Nanobody edits against a putative Streptomyces quinol monooxygenase

The site on this putative quinol monooxygenase from Streptomyces posed a mixed chemical problem. Its helices and strands presented greasy side chains alongside charges of both signs, so a nanobody had to cover nonpolar surface while accommodating polar neighbors.

Target sequence: MTGGFALIARFELRDEAAADAFDALVDQMLADIKIHEPAALAYIVHTIPDEPMSRVFYELYEDQAAFDRHQEQRHAQCFLTEAEQHISALRVTFLHPDAGKCPTGI

Starting nanobody: QVQLVESGGGLVQSGDSLRLSCTASGRLEDFYTAGWYRQAPGKRRELVADINVFLRTNYADSVKGRFTISRDNTKDTVYLQMNSLKPEDTAVYYCNARILAGGEQYWGKGTQVTVSS

This is the structural model for those sequences.
Amino acid sequence: MTGGFALIARFELRDEAAADAFDALVDQMLADIKIHEPAALAYIVHTIPDEPMSRVFYELYEDQAAFDRHQEQRHAQCFLTEAEQHISALRVTFLHPDAGKCPTGI
Amino acid sequence: QVQLVESGGGLVQSGDSLRLSCTASGRLEDFYTAGWYRQAPGKRRELVADINVFLRTNYADSVKGRFTISRDNTKDTVYLQMNSLKPEDTAVYYCNARILAGGEQYWGKGTQVTVSS
Repeated sequence: MTGGFALIARFELRDEAAADAFDALVDQMLADIKIHEPAALAYIVHTIPDEPMSRVFYELYEDQAAFDRHQEQRHAQCFLTEAEQHISALRVTFLHPDAGKCPTGI
Repeated sequence: QVQLVESGGGLVQSGDSLRLSCTASGRLEDFYTAGWYRQAPGKRRELVADINVFLRTNYADSVKGRFTISRDNTKDTVYLQMNSLKPEDTAVYYCNARILAGGEQYWGKGTQVTVSS
């Protein structure tokens, strides 16, 4: 698959209370993504078994322009600003979509 | 604590290019934002360019189109490619890195860039 733009963002959260607050902010941002960003083809938040303070976001966009527009959205900027106090580490790995199967029933 | 070490400064002529490097003693990936500020004598320190972990860049208007920031996490280094240098670019250039939590910032010692006409 060519033309897609993807990344994994790994968040480490300071403690259990920070993780709960972070998750609430994620829920608010996800609601706005669903309404306003049809070019965000997947935006999936994961917990990791046995790592209660970790979250992994898988994000897939139609192209880099769609990702750049996501970064400019108020809801994306507000999320990062408000979440900053809860995060102890953030790492981003950019991906080139190569092959796969997408969820059906969109 | 994390140290930031700048290199690549010097004396050049108007129109020349320079590439600044800033190497972190720790993992650059652990910093949300890294970038460059500059301060000329008698002036306030100003943002030149920064880049975050999502590779979003910001540039001062005075350098747009001439300067390019990039980061290489495999070398724990952030670069500033400075093209078409002008005497107005003369300043001490400081590397900066910022961790998300607590608002902690780290600064290098600075590297002098002097552009003669």

All structures were modelled, and every effect on binding was a computational judgment of the predicted interface, not a measurement. Residues are numbered sequentially along each chain, without an antibody numbering scheme. Edits were always to the binder and were made on the running best, initially the starting nanobody.

1. F54Y/R98L. Binder F54, in CDR2, lay against target F67, Q71, L80, L90 and V92, while R98, in CDR3, formed a salt bridge with target E84. Predicted binding was about the same, and neither edit was kept. Y54 occupied much the same patch, trading Q71 for A9, and L98 had no steady partner. The patch apparently tolerated another aromatic ring, and the bridge seemed dispensable here, unless the effects cancelled.

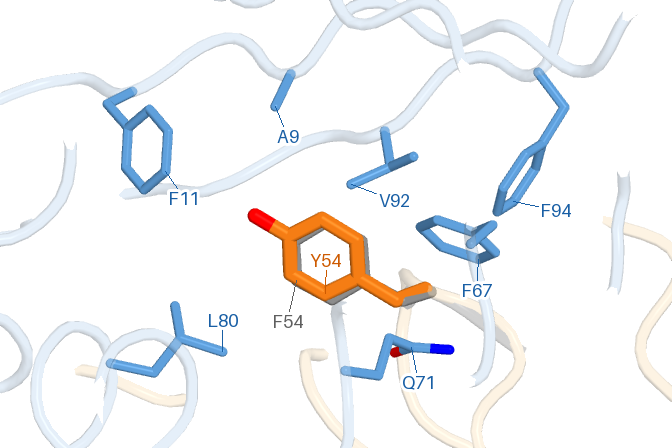
F54Y beside target A9, F67, Q71, L80 and V92, with the old side chain gray, the new one orange and target residues blue. Only one of the repeated predictions is pictured each time, with dashes for its possible hydrogen bonds; the text follows the consensus of the predictions, so the two can differ.

2. L100I/A101G. In CDR3, L100 rested on target E84, I87 and L90, and A101 only grazed R14, E84 and I87. Predicted binding was stronger, and this became the running best. I100 added target A89, G101 formed a backbone hydrogen bond to R14, and binder R56 gained contact with Q71. Losing the methyl group may have let the backbone approach R14, although neither edit was tested alone.

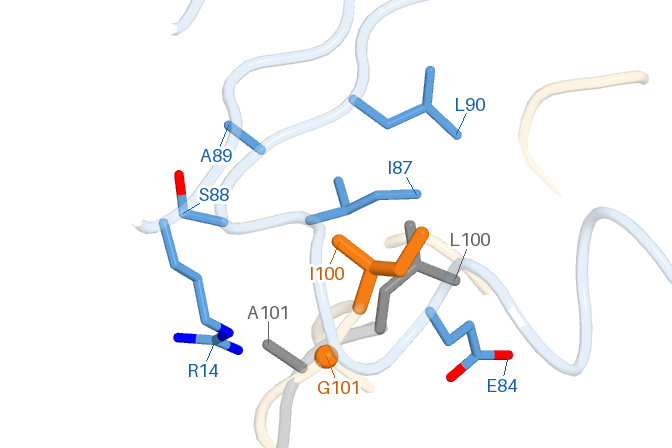
L100I/A101G with target R14, E84, I87, A89 and L90.

3. F54Y/R56T. F54 contacted target F67, L80, L90 and V92; its CDR2 neighbor R56 leaned on Q71 and paired with E72. The prediction hardly moved, so the running best stood. Y54 retained the nonpolar contacts and added Q71, while T56 hydrogen-bonded to Q71. That bond may have compensated for the lost salt bridge.

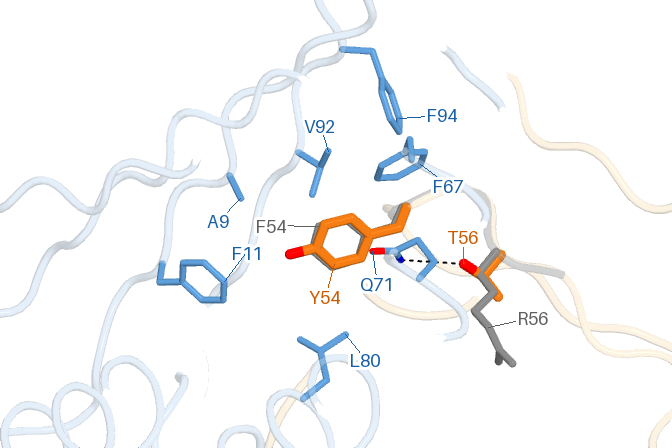
F54Y/R56T with target F67, Q71, L80 and V92.

4. R27E/Y32F. In CDR1, R27 sat near the like charge of target R91, and Y32 touched L90. The pair came out level in the prediction and was set aside. E27 made a salt bridge to R91, and F32 stayed on L90, suggesting that the hydroxyl mattered little. Binder E29 and D30 already paired with R91, perhaps leaving little for another acid to add.

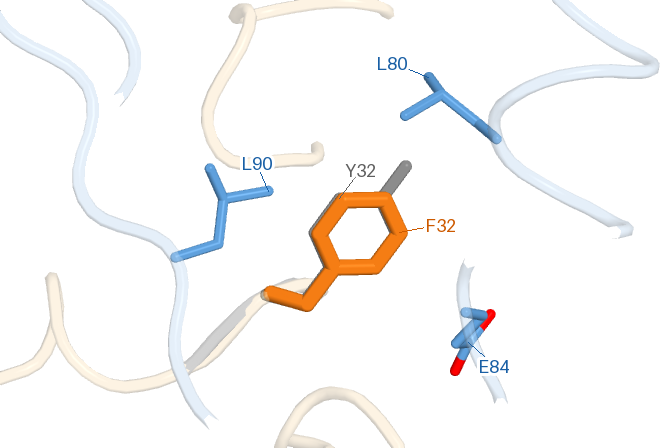
Y32F near target L80, E84 and L90.

5. E29L/R98D. E29, in CDR1, lay along target R91 and paired with its charge; R98 bridged to E84. The edits were predicted to impair binding and were dropped. L29 still touched R91 but could not form an ion pair, D98 found no lasting contact, and binder R56 left Q71. Losing both bridges probably hurt, as might placing an acid toward E84.

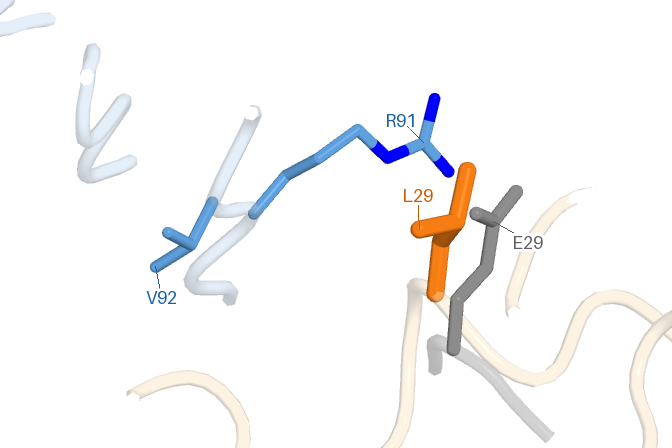
E29L beside target R91 and V92.

6. D30S/F54L. D30, in CDR1, formed a salt bridge with target R91, and F54 covered F67, L80, L90 and V92. This variant came out behind in the prediction. S30 merely brushed R91, and L54 gained a backbone hydrogen bond to Q71 but lost L90. The binder's R56–target Q71 contact and R98 bridge also disappeared. Reduced charge pairing and poorer filling of the patch were both plausible causes.

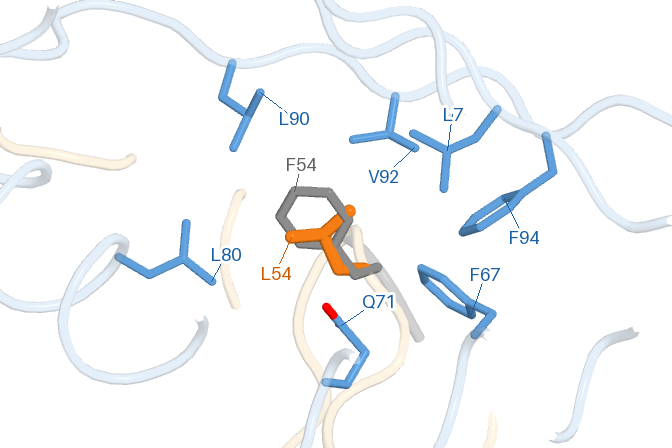
F54L among target F67, Q71, L80, L90 and V92.

7. Y32M/E104V. Y32 touched target L90, whereas E104, in CDR3, had no steady contact. The change was computed to be favorable and became the running best. M32 lay against target L80 and E84, and binder G101 gained a backbone hydrogen bond to E84, though I100 lost E84 and I87. Flexible methionine may have fitted against the helix better than a rigid ring. V104 remained without a partner, but an indirect contribution could not be excluded.

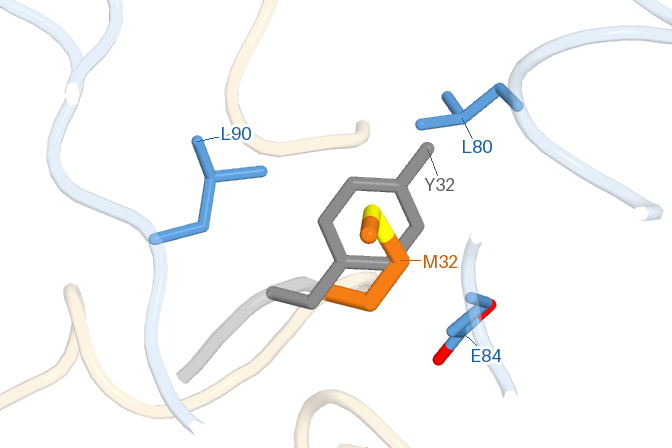
Y32M with target L80, E84 and L90.

8. V53I/R56G. V53, in CDR2, sat on target L90 and V92. R56 now contacted Q71 and Q77, hydrogen-bonded to the Q71 backbone and paired with E72. Predicted binding was weaker. I53 preserved the valine's contacts, while G56 scarcely reached Q71, so stripping away the arginine's polar network seemed the likelier cost.

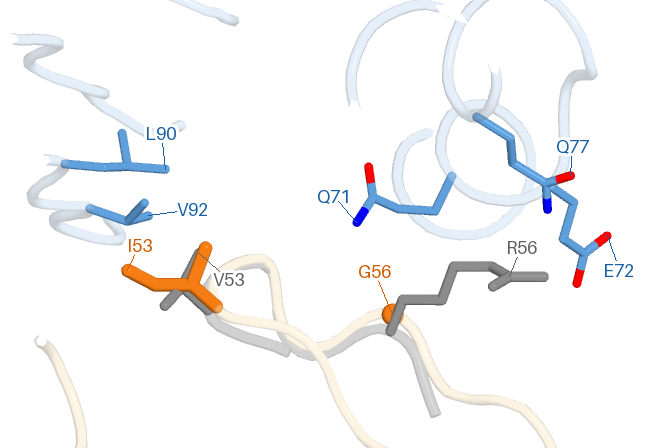
V53I/R56G with target Q71, E72, Q77, L90 and V92.

9. L55G/R56G. L55, in CDR2, rested on target F94, and R56 engaged Q71, E72 and Q77. The double glycine fell behind in the prediction. G55 lost F94 and only skimmed Q71; G56 made a backbone hydrogen bond to Q71, while binder F54 lost its own. Removing both side chains probably sacrificed contact area and loosened the loop.

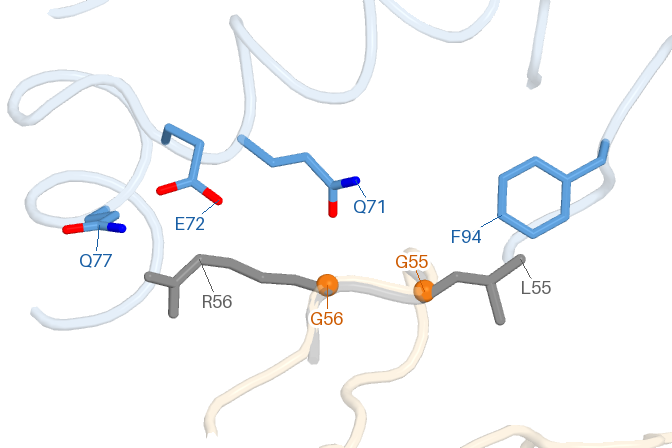
L55G/R56G near target Q71, E72, Q77 and F94.

10. M32F/G102T. M32 lay on target L80 and E84, and G102, in CDR3, grazed E84. These edits were computed to be unfavorable. F32 contacted L90 instead, T102 had no stable contact, and binder G101 lost its bond to E84. The ring seemed unable to reproduce methionine's fit, though threonine may also have disturbed the loop.

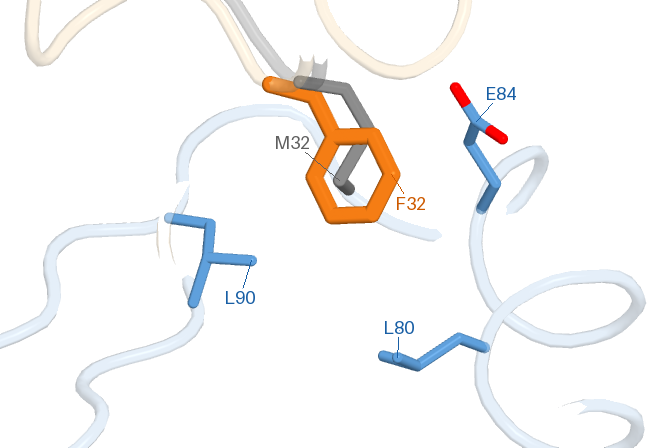
M32F beside target L80, E84 and L90.

11. F54S/G102R. F54 contacted target A9, L80, L90 and V92, with a backbone hydrogen bond to Q71; G102 lightly touched E84. Predicted binding was far weaker. S54 made only glancing contact with F67, Q71 and F94, and R102 found no partner, although binder I100 regained I87. Small, polar serine probably left the greasy patch uncovered, but the loss of glycine could have contributed.

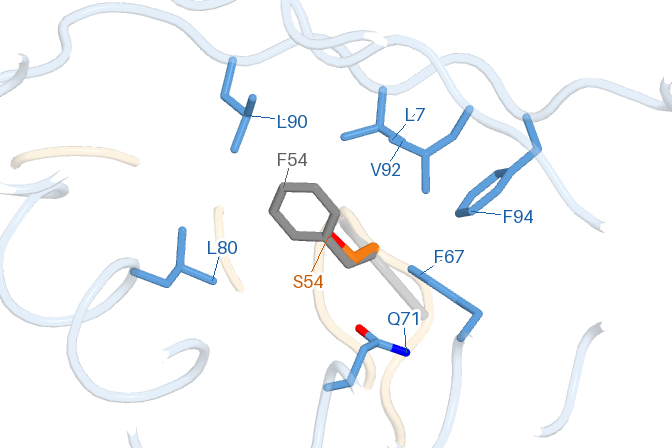
F54S among target F67, Q71, L80, L90, V92 and F94.

12. M32F/Q105E. M32 touched target L80 and E84, while Q105, in CDR3, made no persistent contact. The design came out behind in the prediction. F32 again shifted to L90, E105 stayed unengaged, and binder I100 recovered E84 and I87. A repeat loss with a different accompanying edit strengthened the case for methionine.

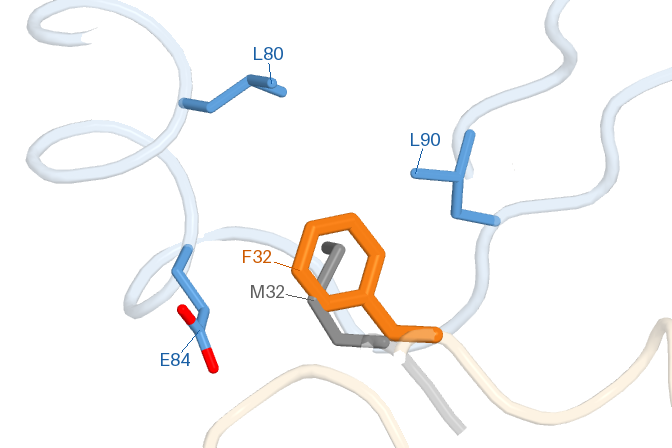
M32F with target L80, E84 and L90.

13. R27L/G101S. R27 was close to target R91, and the G101 backbone hydrogen-bonded to R14 and E84. The substitutions were predicted to impair binding. L27 had no steady contact, S101 only brushed R14 and S88, and binder F54 lost its bond to Q71. Binder D30 gained contact with R91 and a bond to the V92 backbone, and I100 regained I87. These gains apparently could not offset the lost backbone bonds, which may have depended on glycine's small size or flexibility.

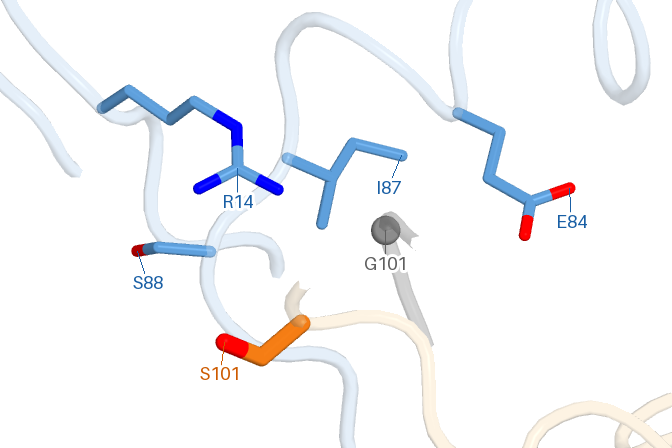
G101S near target R14, E84, I87 and S88.

14. V53L/R98L. V53 contacted target L90 and V92, and R98 paired with E84. Binding weakened in the prediction. L53 kept only L90, L98 scarcely met E84, and binder M32 moved from L80 to L90, while I100 regained I87. Since R98L had also appeared in the neutral first trial, leucine's shape at 53 was suspect, though the bridge might have mattered more in this background.

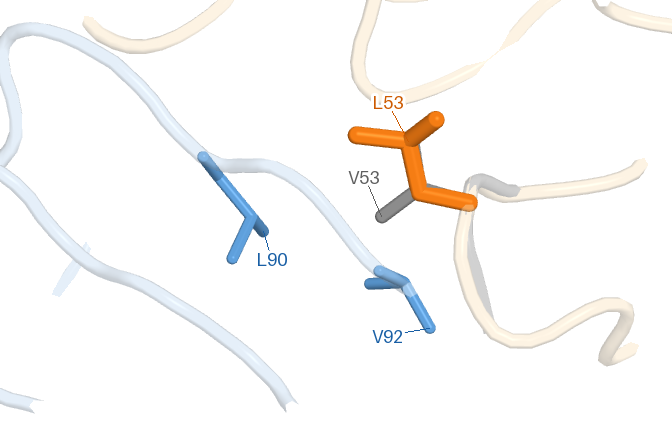
V53L beside target L90 and V92.

15. N52W/R98Y. N52, in CDR2, lightly touched target Q71 and L80, and R98 bridged to E84. The pair was computed to be strongly unfavorable. W52 leaned on L80, and Y98 hydrogen-bonded to E84. Elsewhere in the binder, M32 lost E84, F54 lost its Q71 bond, and I100 exchanged L90 for E84 and I87. The bulky rings may have displaced their neighbors.

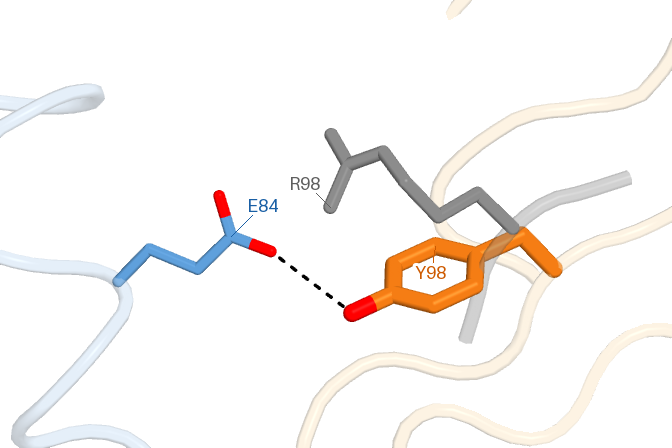
R98Y with target E84.

16. F54L/R56G. F54 covered target A9, L80, L90 and V92 and bonded to Q71 through its backbone, while R56 engaged Q71, E72 and Q77. This variant fell far behind in the prediction. L54 kept the bond, L80 and V92 but lost A9 and L90; G56 hardly touched Q71. Shrinking both residues likely eroded the nonpolar and polar parts of CDR2's hold together.

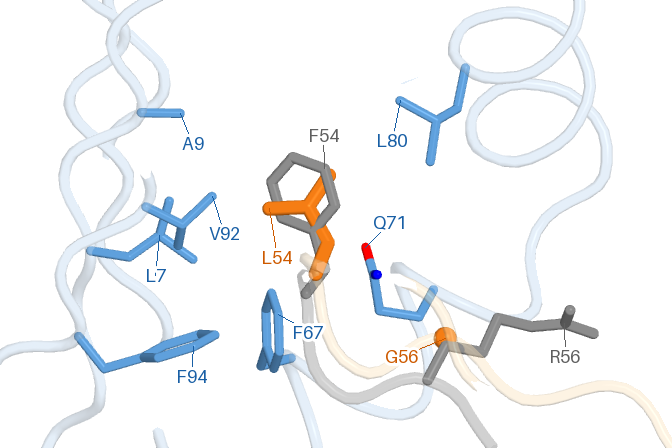
F54L/R56G with target A9, Q71, L80 and V92.

17. L55P/G102R. L55 rested on target F94, and G102 grazed E84. Predicted binding was much weaker. P55 still touched F94 and R102 had no partner, but binder M32 lost L80, V53 lost V92 and F54 lost A9. Proline may have distorted CDR2, though G102R, present in another large loss, could share responsibility.

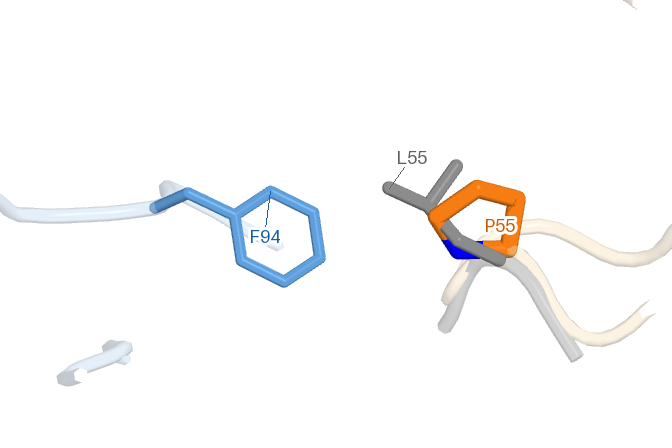
L55P beside target F94.

The best design overall was that of trial 7, carrying Y32M/L100I/A101G/E104V. It came out far ahead of the start in the prediction, with a moderately confident modelled interface.

Final nanobody: QVQLVESGGGLVQSGDSLRLSCTASGRLEDFMTAGWYRQAPGKRRELVADINVFLRTNYADSVKGRFTISRDNTKDTVYLQMNSLKPEDTAVYYCNARIIGGGVQYWGKGTQVTVSS

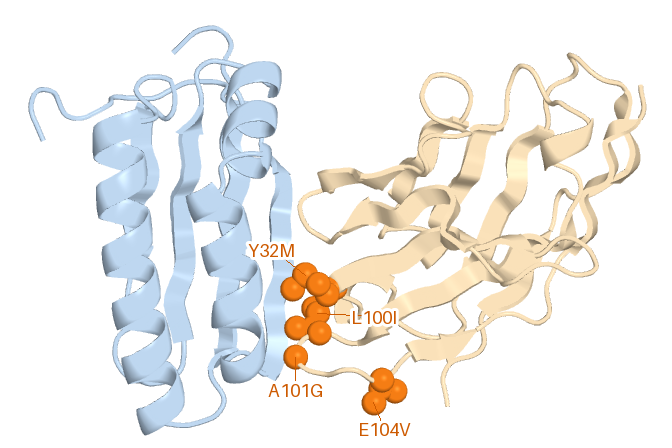
The final complex, with the target pale blue, the binder pale orange and side chains that differ from the start as orange spheres.

For this target, the predictions favored an aromatic side chain at binder position 54, phenylalanine or apparently tyrosine, over target A9, L80, L90 and V92. Around it they favored V53 on L90 and V92, L55 on F94, flexible M32 on L80 and E84, and I100 on L90. Glycine at 101 suited backbone bonding to target R14 and E84. At the polar margins, the favored design kept acids at 29 and 30 facing target R91, R98 facing E84, and R56 reaching Q71, E72 and Q77, although T56 and L98 each appeared in a neutral variant.

The predictions argued against small or aliphatic replacements at 54, glycine at 56, glycine or proline at 55, leucine at 53, a ring in place of M32, bulky rings at 52 and 98 together, removing the CDR1 acids, and adding side chains at 101 or 102. Because every trial paired its edits, these preferences for individual positions remained inferences.